# A VapC-family toxin and its antibody: reading the interface

The surface this antibody covers mixes helix faces with loops: greasy and aromatic patches lie beside several positive charges and one exposed acid. It belongs to a type II toxin-antitoxin system VapC family toxin from Thermoproteota. The structures and binding outcomes below are all computed, not measured, and may be mistaken.

Target sequence: MFTVVEYPPSLKYVPEVIYPTKRDYALAIKWQVMLRKRGSPLPAVDLLIAAIAFNRGMELVTLDKHFEAVKQVEPQLRIVNRV

Starting binder, heavy chain (HC) and light chain (LC): VH: QVQLVESGGGVVQPGGSLRLSCAASGFTFSGYYMHWVRQVPGKGLEWVAIIWLGENFEYYADSVQGRFTISRDNSKKTLFLRMNSLRAEDTAVYYCAKEEYGHYSFDYWGQGTLVTVSS VL: DIQMTQSPSTLSASVGDRVTITCRASQGVDNNLAWYQQKPGKAPKLLIYKASSLESGVPSRFSGSGSGTEFTLTITSLQPEDFATYYCQQYYDFYTFGQGTKVEIK

Computed backbone of the complex, before any changes:
């Protein structure tokens, strides 16, 4: 399982702890409600990661195909399929 | 051309109710997050509520939680704000606003509708 | 909530001047910061998003800079039509506006 949230250009890699906002949690909960109605729920942590990326205008970089289900309820989520 | 037109403002007594409408045109209404933002005359701006994609997925500022309801009718391209238990501090011009995909700021605003709560 | 504080509250300047308005966030908001212009009796108009990106149709004399907790809006050659009130707004965690800066033409 390898999922990365990226800013576009980067000069140096610096490890940081990312803290979700109230808005990230709220959106992830709303997405899970919608996804459950469609029969394709995701793990809560994965939805939170996707919500963080979306709310901050970042790209979700992953090879996990289950994130494509989020685009059914949030078509503008940017997913890049690479390592 | 994106256009947002609010209506339904007026004068109401404390404890009263009003329903605001915002007619949208010039974009795919159902694909965008919509907001209400208010401004006390002569003062600053306060965000009120968001409605996400899909039916009735919404979130509110603490100041209005439990009293206001944001909703949308995608077939009529209309955003609503039902305001109950109105208070004097709810007196403001109410704007509807469109959130721009990709950078999440408010790129288009209506001209606003005035709500006055007076005893 | 994240509080946004602008300075100055009011600013007087002449046509052609360089004008600088600052905005401080009570906690880090990365680059999730927008600037709006509002003229009397009108709705706000988006100028800058992501702290420094110019919205389409906005004159290049407007620019934004900063990240984290400190942000600046600059007008490099003030024009008569720039008389307005300017608001910063964070969208890092929901939405909060600064109290506004009124720019008056001398």
């Amino acid at each position: 399982m390898f999922t990365v949230v990226e800013y576009p250009p980067s000069l140096k890699y610096v490890p940081e702890v990312i803290y979700p906002t109230k808005r990230d949690y709220a959106l992830a909960i709303k997405w899970q409600v919608m996804l459950r109605k469609r029969g394709s729920p995701l793990p809560a942590v994965d939805l939170l990661i996707a919500a963080i990326a979306f709310n901050r205008g970042m790209e979700l970089v992953t090879l996990d195909k289950h994130f494509e289900a989020v685009k059914q309820v949030e078509p503008q989520l940017r997913i890049v399929n690479r390592v | 051309q994106v256009q947002l037109v609010e209506s339904g403002g007026g004068v109401v007594q404390p404890g009263g109710s009003l329903r605001l409408s915002c007619a949208a045109s010039g974009f795919t209404f159902s694909g965008y997050y919509m907001h209400w933002v208010r401004q006390v005359p002569g003062k600053g701006l306060e965000w009120v509520a968001i409605i996400w994609l899909g039916e009735n997925f919404e979130y509110y500022a603490d100041s209005v939680q439990g009293r206001f309801t944001i909703s949308r009718d995608n077939s009529k391209k209309t955003l609503f704000l039902r305001m109950n238990s109105l208070r004097a501090e709810d007196t403001a011009v109410y704007y509807c606003a469109k959130e721009e995909y990709g950078h999440y700021s408010f790129d288009y605003w209506g001209q606003g509708t005035l709500v006055t709560v007076s005893s | 909530d994240i509080q946004m504080t602008q300075s100055p509250s009011t600013l007087s300047a002449s046509v052609g001047d360089r004008v600088t308005i600052t905005c401080r966030a009570s906690q880090g908001v990365d680059n999730n910061l927008a600037w709006y212009q509002q003229k009397p009796g009108k709705a706000p108009k988006l100028l800058i998003y992501k702290a420094s990106s110019l919205e389409s149709g906005v004159p290049s004399r407007f620019s934004g800079s900063g990240s984290g907790t400190e942000f600046t809006l600059t007008i490099t050659s003030l024009q008569p039509e720039d008389f307005a009130t300017y608001y910063c707004q964070q969208y890092y965690d929901f939405y909060t506006f600064g109290q506004g800066t009124k720019v008056e033409i001398k």

Numbering runs sequentially along each chain. At the start, HC Trp52 and Phe57 in CDR-H2 lie along the target helix carrying Ala26, Leu27, Lys30 and Met34. HC Tyr33 and Tyr104 reach target Phe54, and Tyr33 also hydrogen-bonds target Glu74. In CDR-L3, LC Tyr91 to Tyr95 line target Thr21, Lys22 and Arg23. Each design below changes the best design so far.

## CDR-H2 along the Lys30 helix

Problem: Could you advise whether HC F57Y/LC Y91R, in CDR-H2 and CDR-L3, is predicted to weaken or strengthen the binder's grip?

Solution: Strengthens it, by prediction, so both mutations are carried forward. HC Tyr57 keeps Phe57's contacts with target Lys30, Val33 and Met34 and adds a hydrogen bond to Lys37. LC Arg91 gains one to the backbone of target Asn55 but sits near the like charge of Arg23. HC Tyr104, though unchanged, loses Phe54 and Asn55. The new polar contacts may outweigh these costs; the pair is not separated.

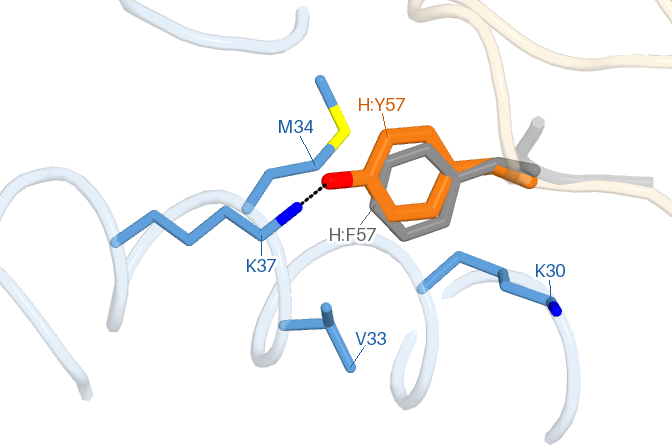
HC F57Y with target Lys30, Val33, Met34 and Lys37; the old side chain is gray, the new one orange and the target blue. Each close-up shows one of several predicted models, with close polar atoms joined by dashes; the text goes by what most predictions agree on, which may be fewer bonds.

Problem: Report the expected binding outcome of HC Y57M/Y104H, in CDR-H2 and CDR-H3, relative to the best design so far.

Solution: Likely comparable, so neither mutation is kept. HC Met57 still touches target Lys30 and Met34 but gives up Val33 and the Lys37 hydrogen bond. HC His104 contacts target Phe54 and Asn55 and hydrogen-bonds the Phe54 backbone, where Tyr104 had no lasting contact. Gains and losses may roughly cancel.

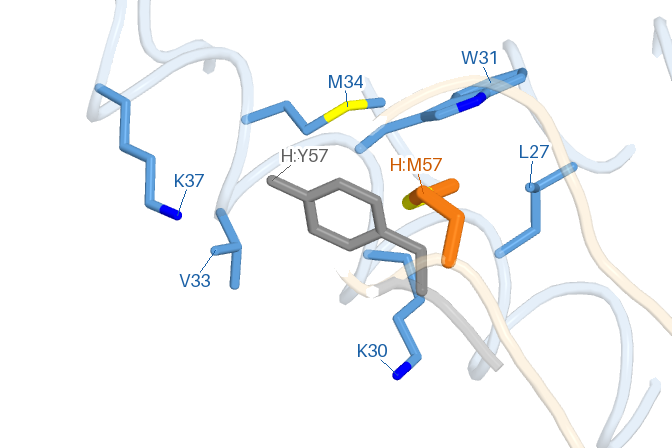
HC Y57M with target Leu27, Lys30, Trp31, Val33, Met34 and Lys37.

## CDR-L3 at Lys22 and Arg23

Problem: What is LC Y92S/F94H predicted to do to the binder's affinity for the target?

Solution: Lowers it, by a wide margin in the prediction; the best design so far stands. Before the change, LC Tyr92 covers target Thr21 and Arg56, and LC Phe94 covers Lys22 and Arg23. The model finds no reliable placement for the variant, so new contacts cannot be read. Serine and histidine are smaller and more polar than the rings they replace, which may cost burial.

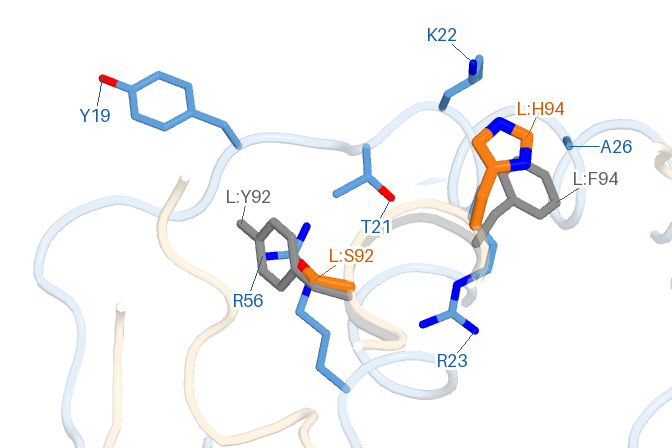
LC Y92S and F94H, laid onto the earlier design's pose, with target Tyr19, Thr21, Lys22, Arg23, Ala26 and Arg56.

Problem: Does HC Y104H/LC R91Y leave the predicted affinity intact?

Solution: No, predicted affinity increases, and both mutations are carried forward. HC His104 gains target Phe54 and Asn55, plus a hydrogen bond to the Phe54 backbone. LC Tyr91, the starting residue, keeps its backbone hydrogen bond to target Arg23 but loses Arg91's bond to Asn55. Removing a positive charge beside Arg23 may help, though the two effects remain mixed.

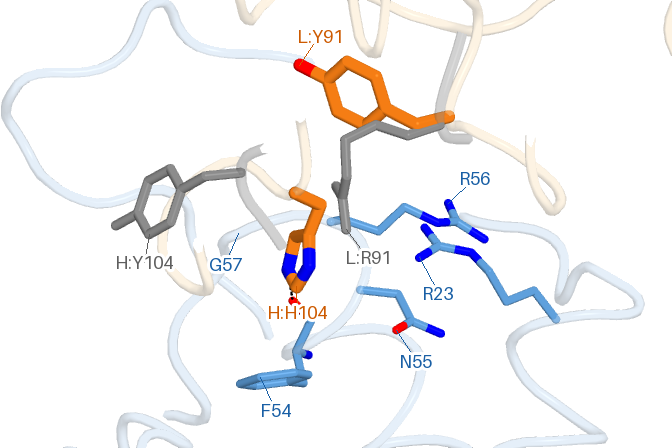
HC Y104H and LC R91Y with target Arg23, Phe54, Asn55, Arg56 and Gly57.

Problem: If the binder carried HC L53M/LC D93Y, would its binding be expected to get stronger?

Solution: No, it would be expected to weaken, and severely; neither mutation is kept. HC Leu53 had touched target Glu74. LC Asp93 had contacted Thr21 and Lys22 and hydrogen-bonded the backbones of Lys22 and Arg23. The variant has no dependable modelled placement. Losing a negative charge beside two positive residues is a plausible cause, but this pair cannot prove it.

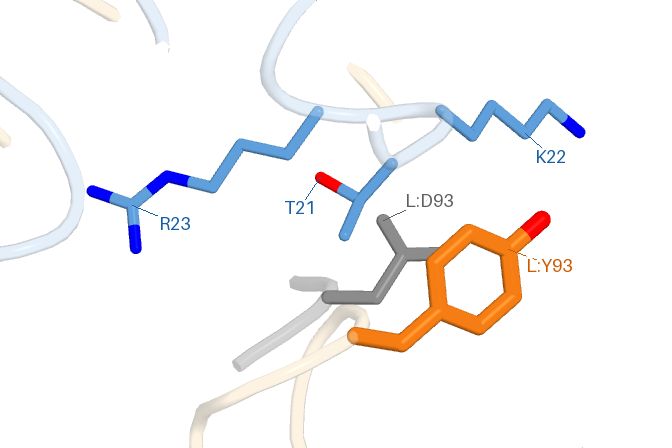
LC D93Y with target Thr21, Lys22 and Arg23.

## CDR-L1 and CDR-H2 on either side

Problem: Is HC Y57M/LC N31I, in CDR-H2 and CDR-L1, predicted to weaken or strengthen the grip of this binder?

Solution: Strengthens it, by prediction, and both mutations are carried forward. HC Met57 keeps target Lys30 and Met34 while losing Val33 and the Lys37 hydrogen bond. LC Ile31 packs against target Tyr7, where Asn31 had no lasting contact. The backbone of HC Asn56 also gains a hydrogen bond to Lys30. A greasy side chain probably suits Tyr7 better than a polar one, but the pair shares the credit.

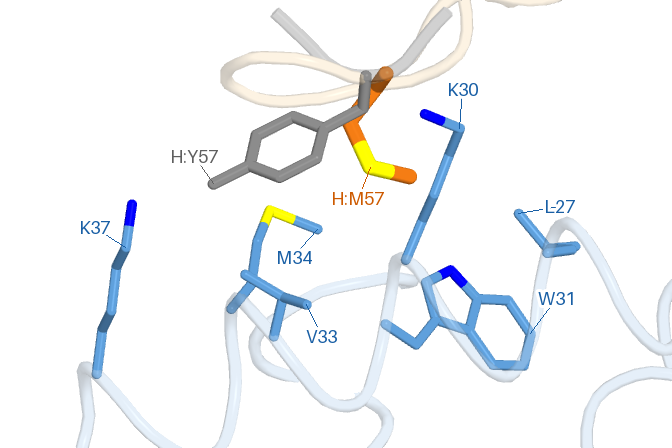
HC Y57M with target Leu27, Lys30, Trp31, Val33, Met34 and Lys37.

Problem: Report the expected binding outcome of HC E55T/LC F94R relative to the best design so far.

Solution: Likely impaired, and heavily, so the reference is unchanged. HC Glu55 makes only slight contact with target Met34, whereas LC Phe94 lies against Lys22 and Arg23. No trustworthy pose shows what replaces them. Arginine would bring positive charge towards two positive residues, a likely but unisolated problem.

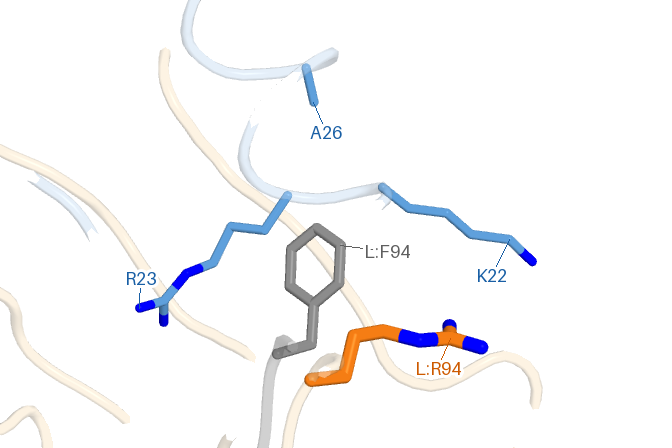
LC F94R with target Lys22, Arg23 and Ala26.

## The heavy-chain loops at Phe54 and Glu74

Problem: What is HC Y33H/L53Y, in CDR-H1 and CDR-H2, predicted to do to affinity?

Solution: Lowers it greatly, according to the prediction, and the best design so far remains. HC Tyr33 packs against target Phe54 and hydrogen-bonds Glu74; His33 retains only slight contact with Phe54. HC Tyr53 takes up a hydrogen bond to Glu74, yet the backbone bond from HC Asn56 to Lys30 disappears. The smaller ring at 33 may bury less surface, though the mutations are not separated.

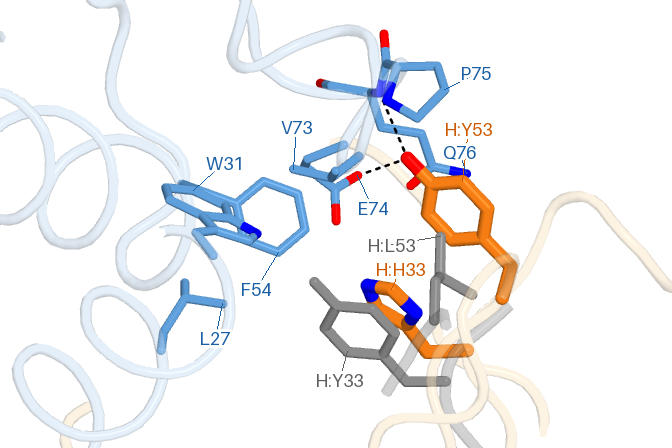
HC Y33H and L53Y with target Leu27, Trp31, Phe54, Val73, Glu74, Pro75 and Gln76.

Problem: Does HC H104E/LC Y92L leave the predicted binding affinity intact?

Solution: No, predicted affinity drops sharply, and neither mutation is kept. HC Glu104 loses the hydrogen bond to target Phe54's backbone and the packing there, leaving slight contact with Asn55 and Arg56. LC Leu92 retains Thr21, Arg56 and the backbone bond to Arg23, but not Tyr92's hydrogen bond to Arg56. Leucine's side chain cannot form such a bond; how much each loss matters is unresolved.

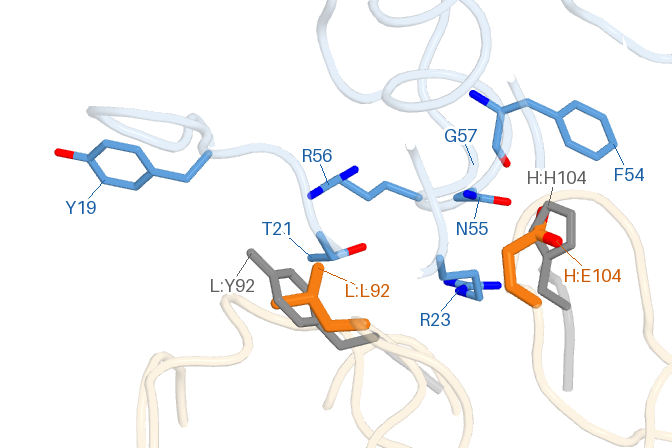
HC H104E and LC Y92L with target Tyr19, Thr21, Arg23, Phe54, Asn55, Arg56 and Gly57.

## The light-chain loops

Problem: If the binder carried LC I31N/D93S, would its predicted binding get stronger?

Solution: No, it would be expected to weaken by a large amount, so both mutations are dropped. LC Asn31 loses Ile31's contact with target Tyr7. LC Ser93 still touches Thr21 but loses Lys22 and the hydrogen bonds to the Lys22 and Arg23 backbones. Serine is small and uncharged, so it may be a poor stand-in for aspartate here, though the loss at 31 may contribute.

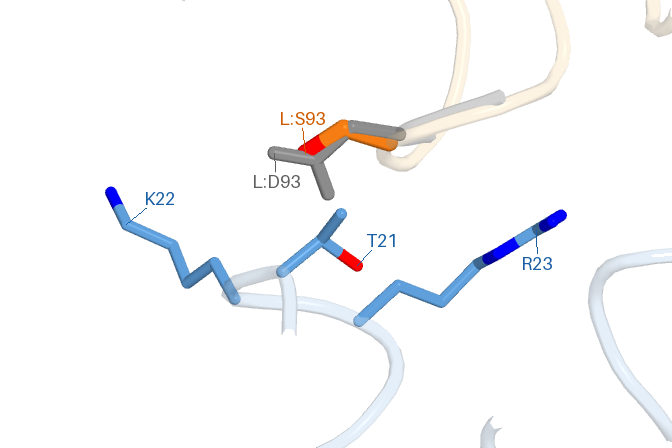
LC D93S with target Thr21, Lys22 and Arg23.

Problem: Turning to the heavy chain for comparison, is L53E/H104V predicted to weaken or strengthen the grip?

Solution: Weakens it badly, by prediction; the best design so far is unchanged. HC Glu53 forms a salt bridge with target Lys30 but faces the like charge of Glu74. HC Val104 has no lasting contact, losing His104's packing and its hydrogen bond to the Phe54 backbone. Valine's side chain cannot hydrogen-bond, which may be part of the cost.

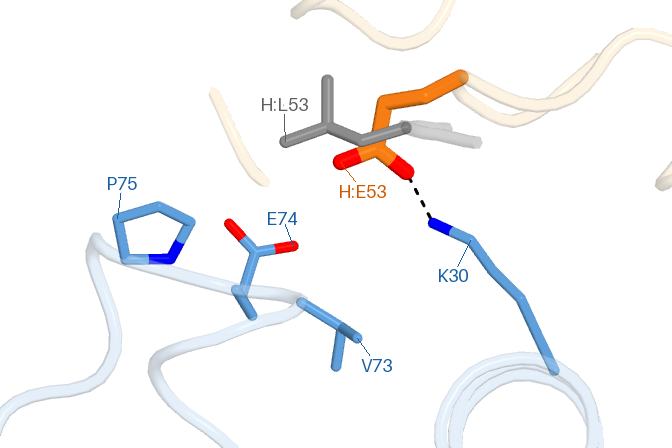
HC L53E with target Lys30, Val73, Glu74 and Pro75.

Problem: Report the expected outcome of HC G54L/LC F94I relative to the best design so far.

Solution: Likely impaired, again by a wide margin, and neither mutation advances. HC Gly54 only skims target Met34, while LC Phe94 covers Lys22 and Arg23. The variant's placement is too uncertain to interpret. Isoleucine is greasy but lacks phenylalanine's flat ring, which may matter beside those charges; added bulk at HC 54 is another possibility.

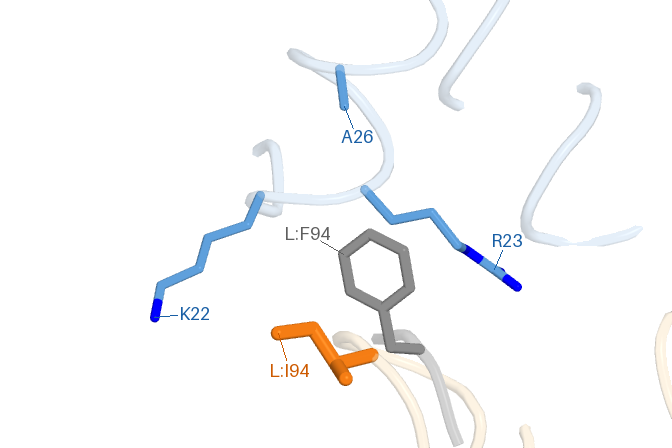
LC F94I with target Lys22, Arg23 and Ala26.

Problem: What is LC D93L/F94L predicted to do to the binder's affinity?

Solution: Lowers it, with a large predicted loss, so the reference stays. Asp93's hydrogen bonds to the target Lys22 and Arg23 backbones and Phe94's packing on both residues are at stake, but no firm pose reveals their fate. Leucine supplies neither the charge nor the ring. The two losses cannot be weighed separately.

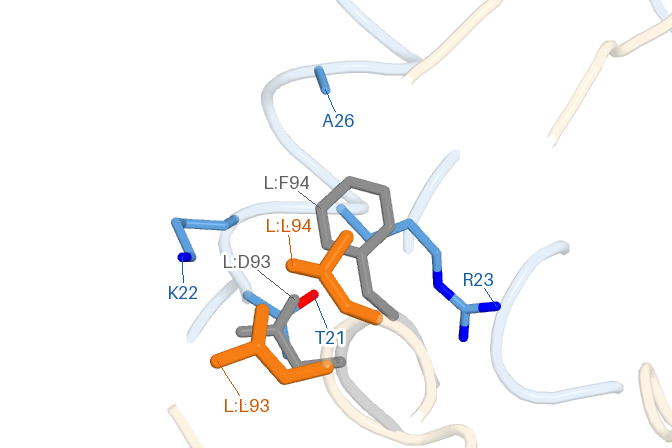
LC D93L and F94L, laid onto the earlier design's pose, with target Thr21, Lys22, Arg23 and Ala26.

Problem: Does LC D93Y alone leave the predicted affinity intact?

Solution: No, predicted affinity drops steeply, and Asp93 is retained. With no partner mutation, the predicted loss belongs to this change. Tyrosine is bulky and uncharged where aspartate meets target Lys22 and Arg23, a likely mismatch, though the model offers no secure new pose to confirm it.

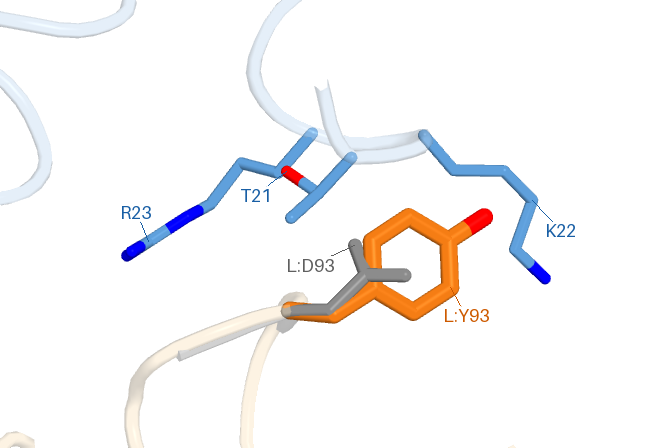
LC D93Y, laid onto the earlier design's pose, with target Thr21, Lys22 and Arg23.

## CDR-H3 near Gln76 and Gly57

Problem: If the binder carried HC Y59G/Y101N, in CDR-H2 and CDR-H3, would its binding be expected to get stronger?

Solution: No, it would be expected to weaken greatly, and both tyrosines stay. HC Gly59 loses the contact with target Ala26, while HC Asn101 still touches Gln76. New hydrogen bonds, from the HC Gly102 backbone to Arg78 and from LC Asp93 to Thr21, do not rescue the prediction. Losing two large aromatic side chains may reduce burial, but their shares are unknown.

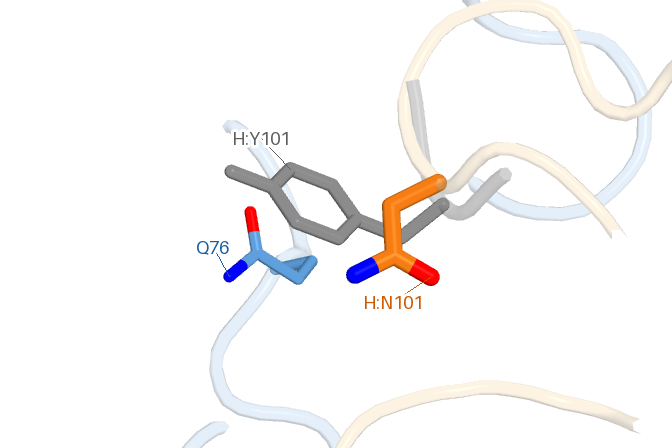
HC Y101N with target Gln76.

Problem: Is HC G102V alone predicted to weaken or strengthen the binder's grip?

Solution: Strengthens it, by prediction, and the mutation is carried forward. Both glycine and valine make only slight contact with target Gly57. Elsewhere, LC Ile31 moves from Tyr7 to Leu11, and LC Lys50 also gains Leu11. The mutation earns the predicted gain, but its local contacts do not explain it.

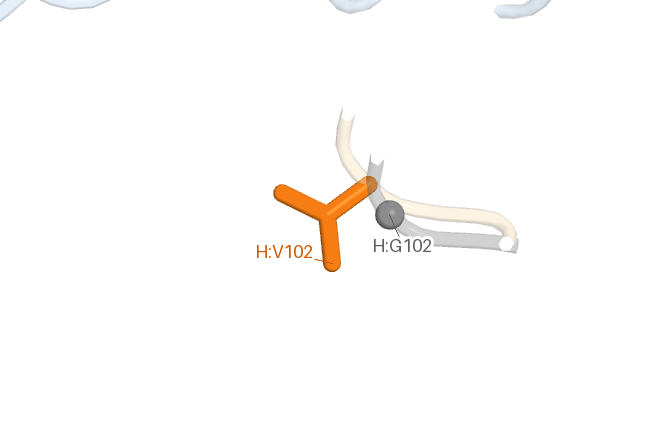
HC G102V, with no target residue close enough to be drawn.

## The assembled interface

The overall best design carries HC F57M/G102V/Y104H and LC N31I relative to the start, and its predicted binding is far stronger.

Final binder, HC and LC: VH: QVQLVESGGGVVQPGGSLRLSCAASGFTFSGYYMHWVRQVPGKGLEWVAIIWLGENMEYYADSVQGRFTISRDNSKKTLFLRMNSLRAEDTAVYYCAKEEYVHHSFDYWGQGTLVTVSS VL: DIQMTQSPSTLSASVGDRVTITCRASQGVDINLAWYQQKPGKAPKLLIYKASSLESGVPSRFSGSGSGTEFTLTITSLQPEDFATYYCQQYYDFYTFGQGTKVEIK

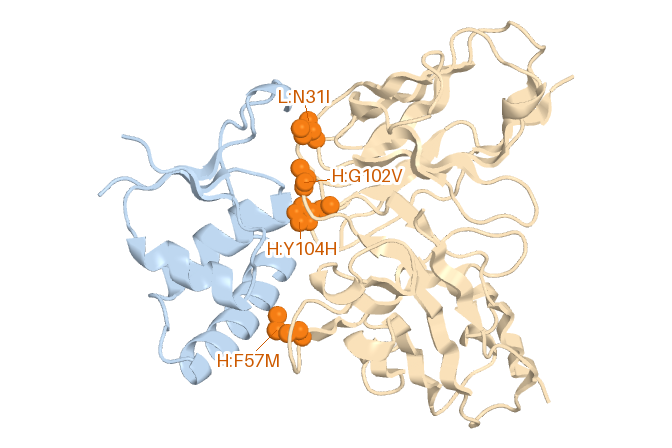
The whole final complex, with the target pale blue, the binder pale orange and side chains that differ from the start shown as orange spheres.

## What this target wants from a binder

The predictions favor an acid at LC 93, beside target Lys22 and Arg23. Tyrosine fails there on its own, and serine and leucine fail in pairs. They also favor phenylalanine at LC 94: histidine, arginine, isoleucine and leucine all appear in much weaker designs, though always with a partner. Tyrosine at LC 92 looks worth keeping, with the same caution.

On the heavy chain, histidine at 104 suits the Phe54 backbone better than glutamate or valine appears to, and Tyr33, Tyr59 and Tyr101 are best left alone until tested singly. Position 57 accepts phenylalanine, tyrosine or methionine, with methionine in the final design. Greasy isoleucine at LC 31 fits near Tyr7, Leu11 and Tyr13, and valine at HC 102 helps for reasons the contacts leave open.

The predictions advise against trading away LC Asp93 or the Phe94 ring. They also urge caution with positive charge near Lys22 and Arg23, although LC Arg91 once appears in an improved pair, and with changes at HC Leu53, where methionine, tyrosine and glutamate all accompany large predicted losses.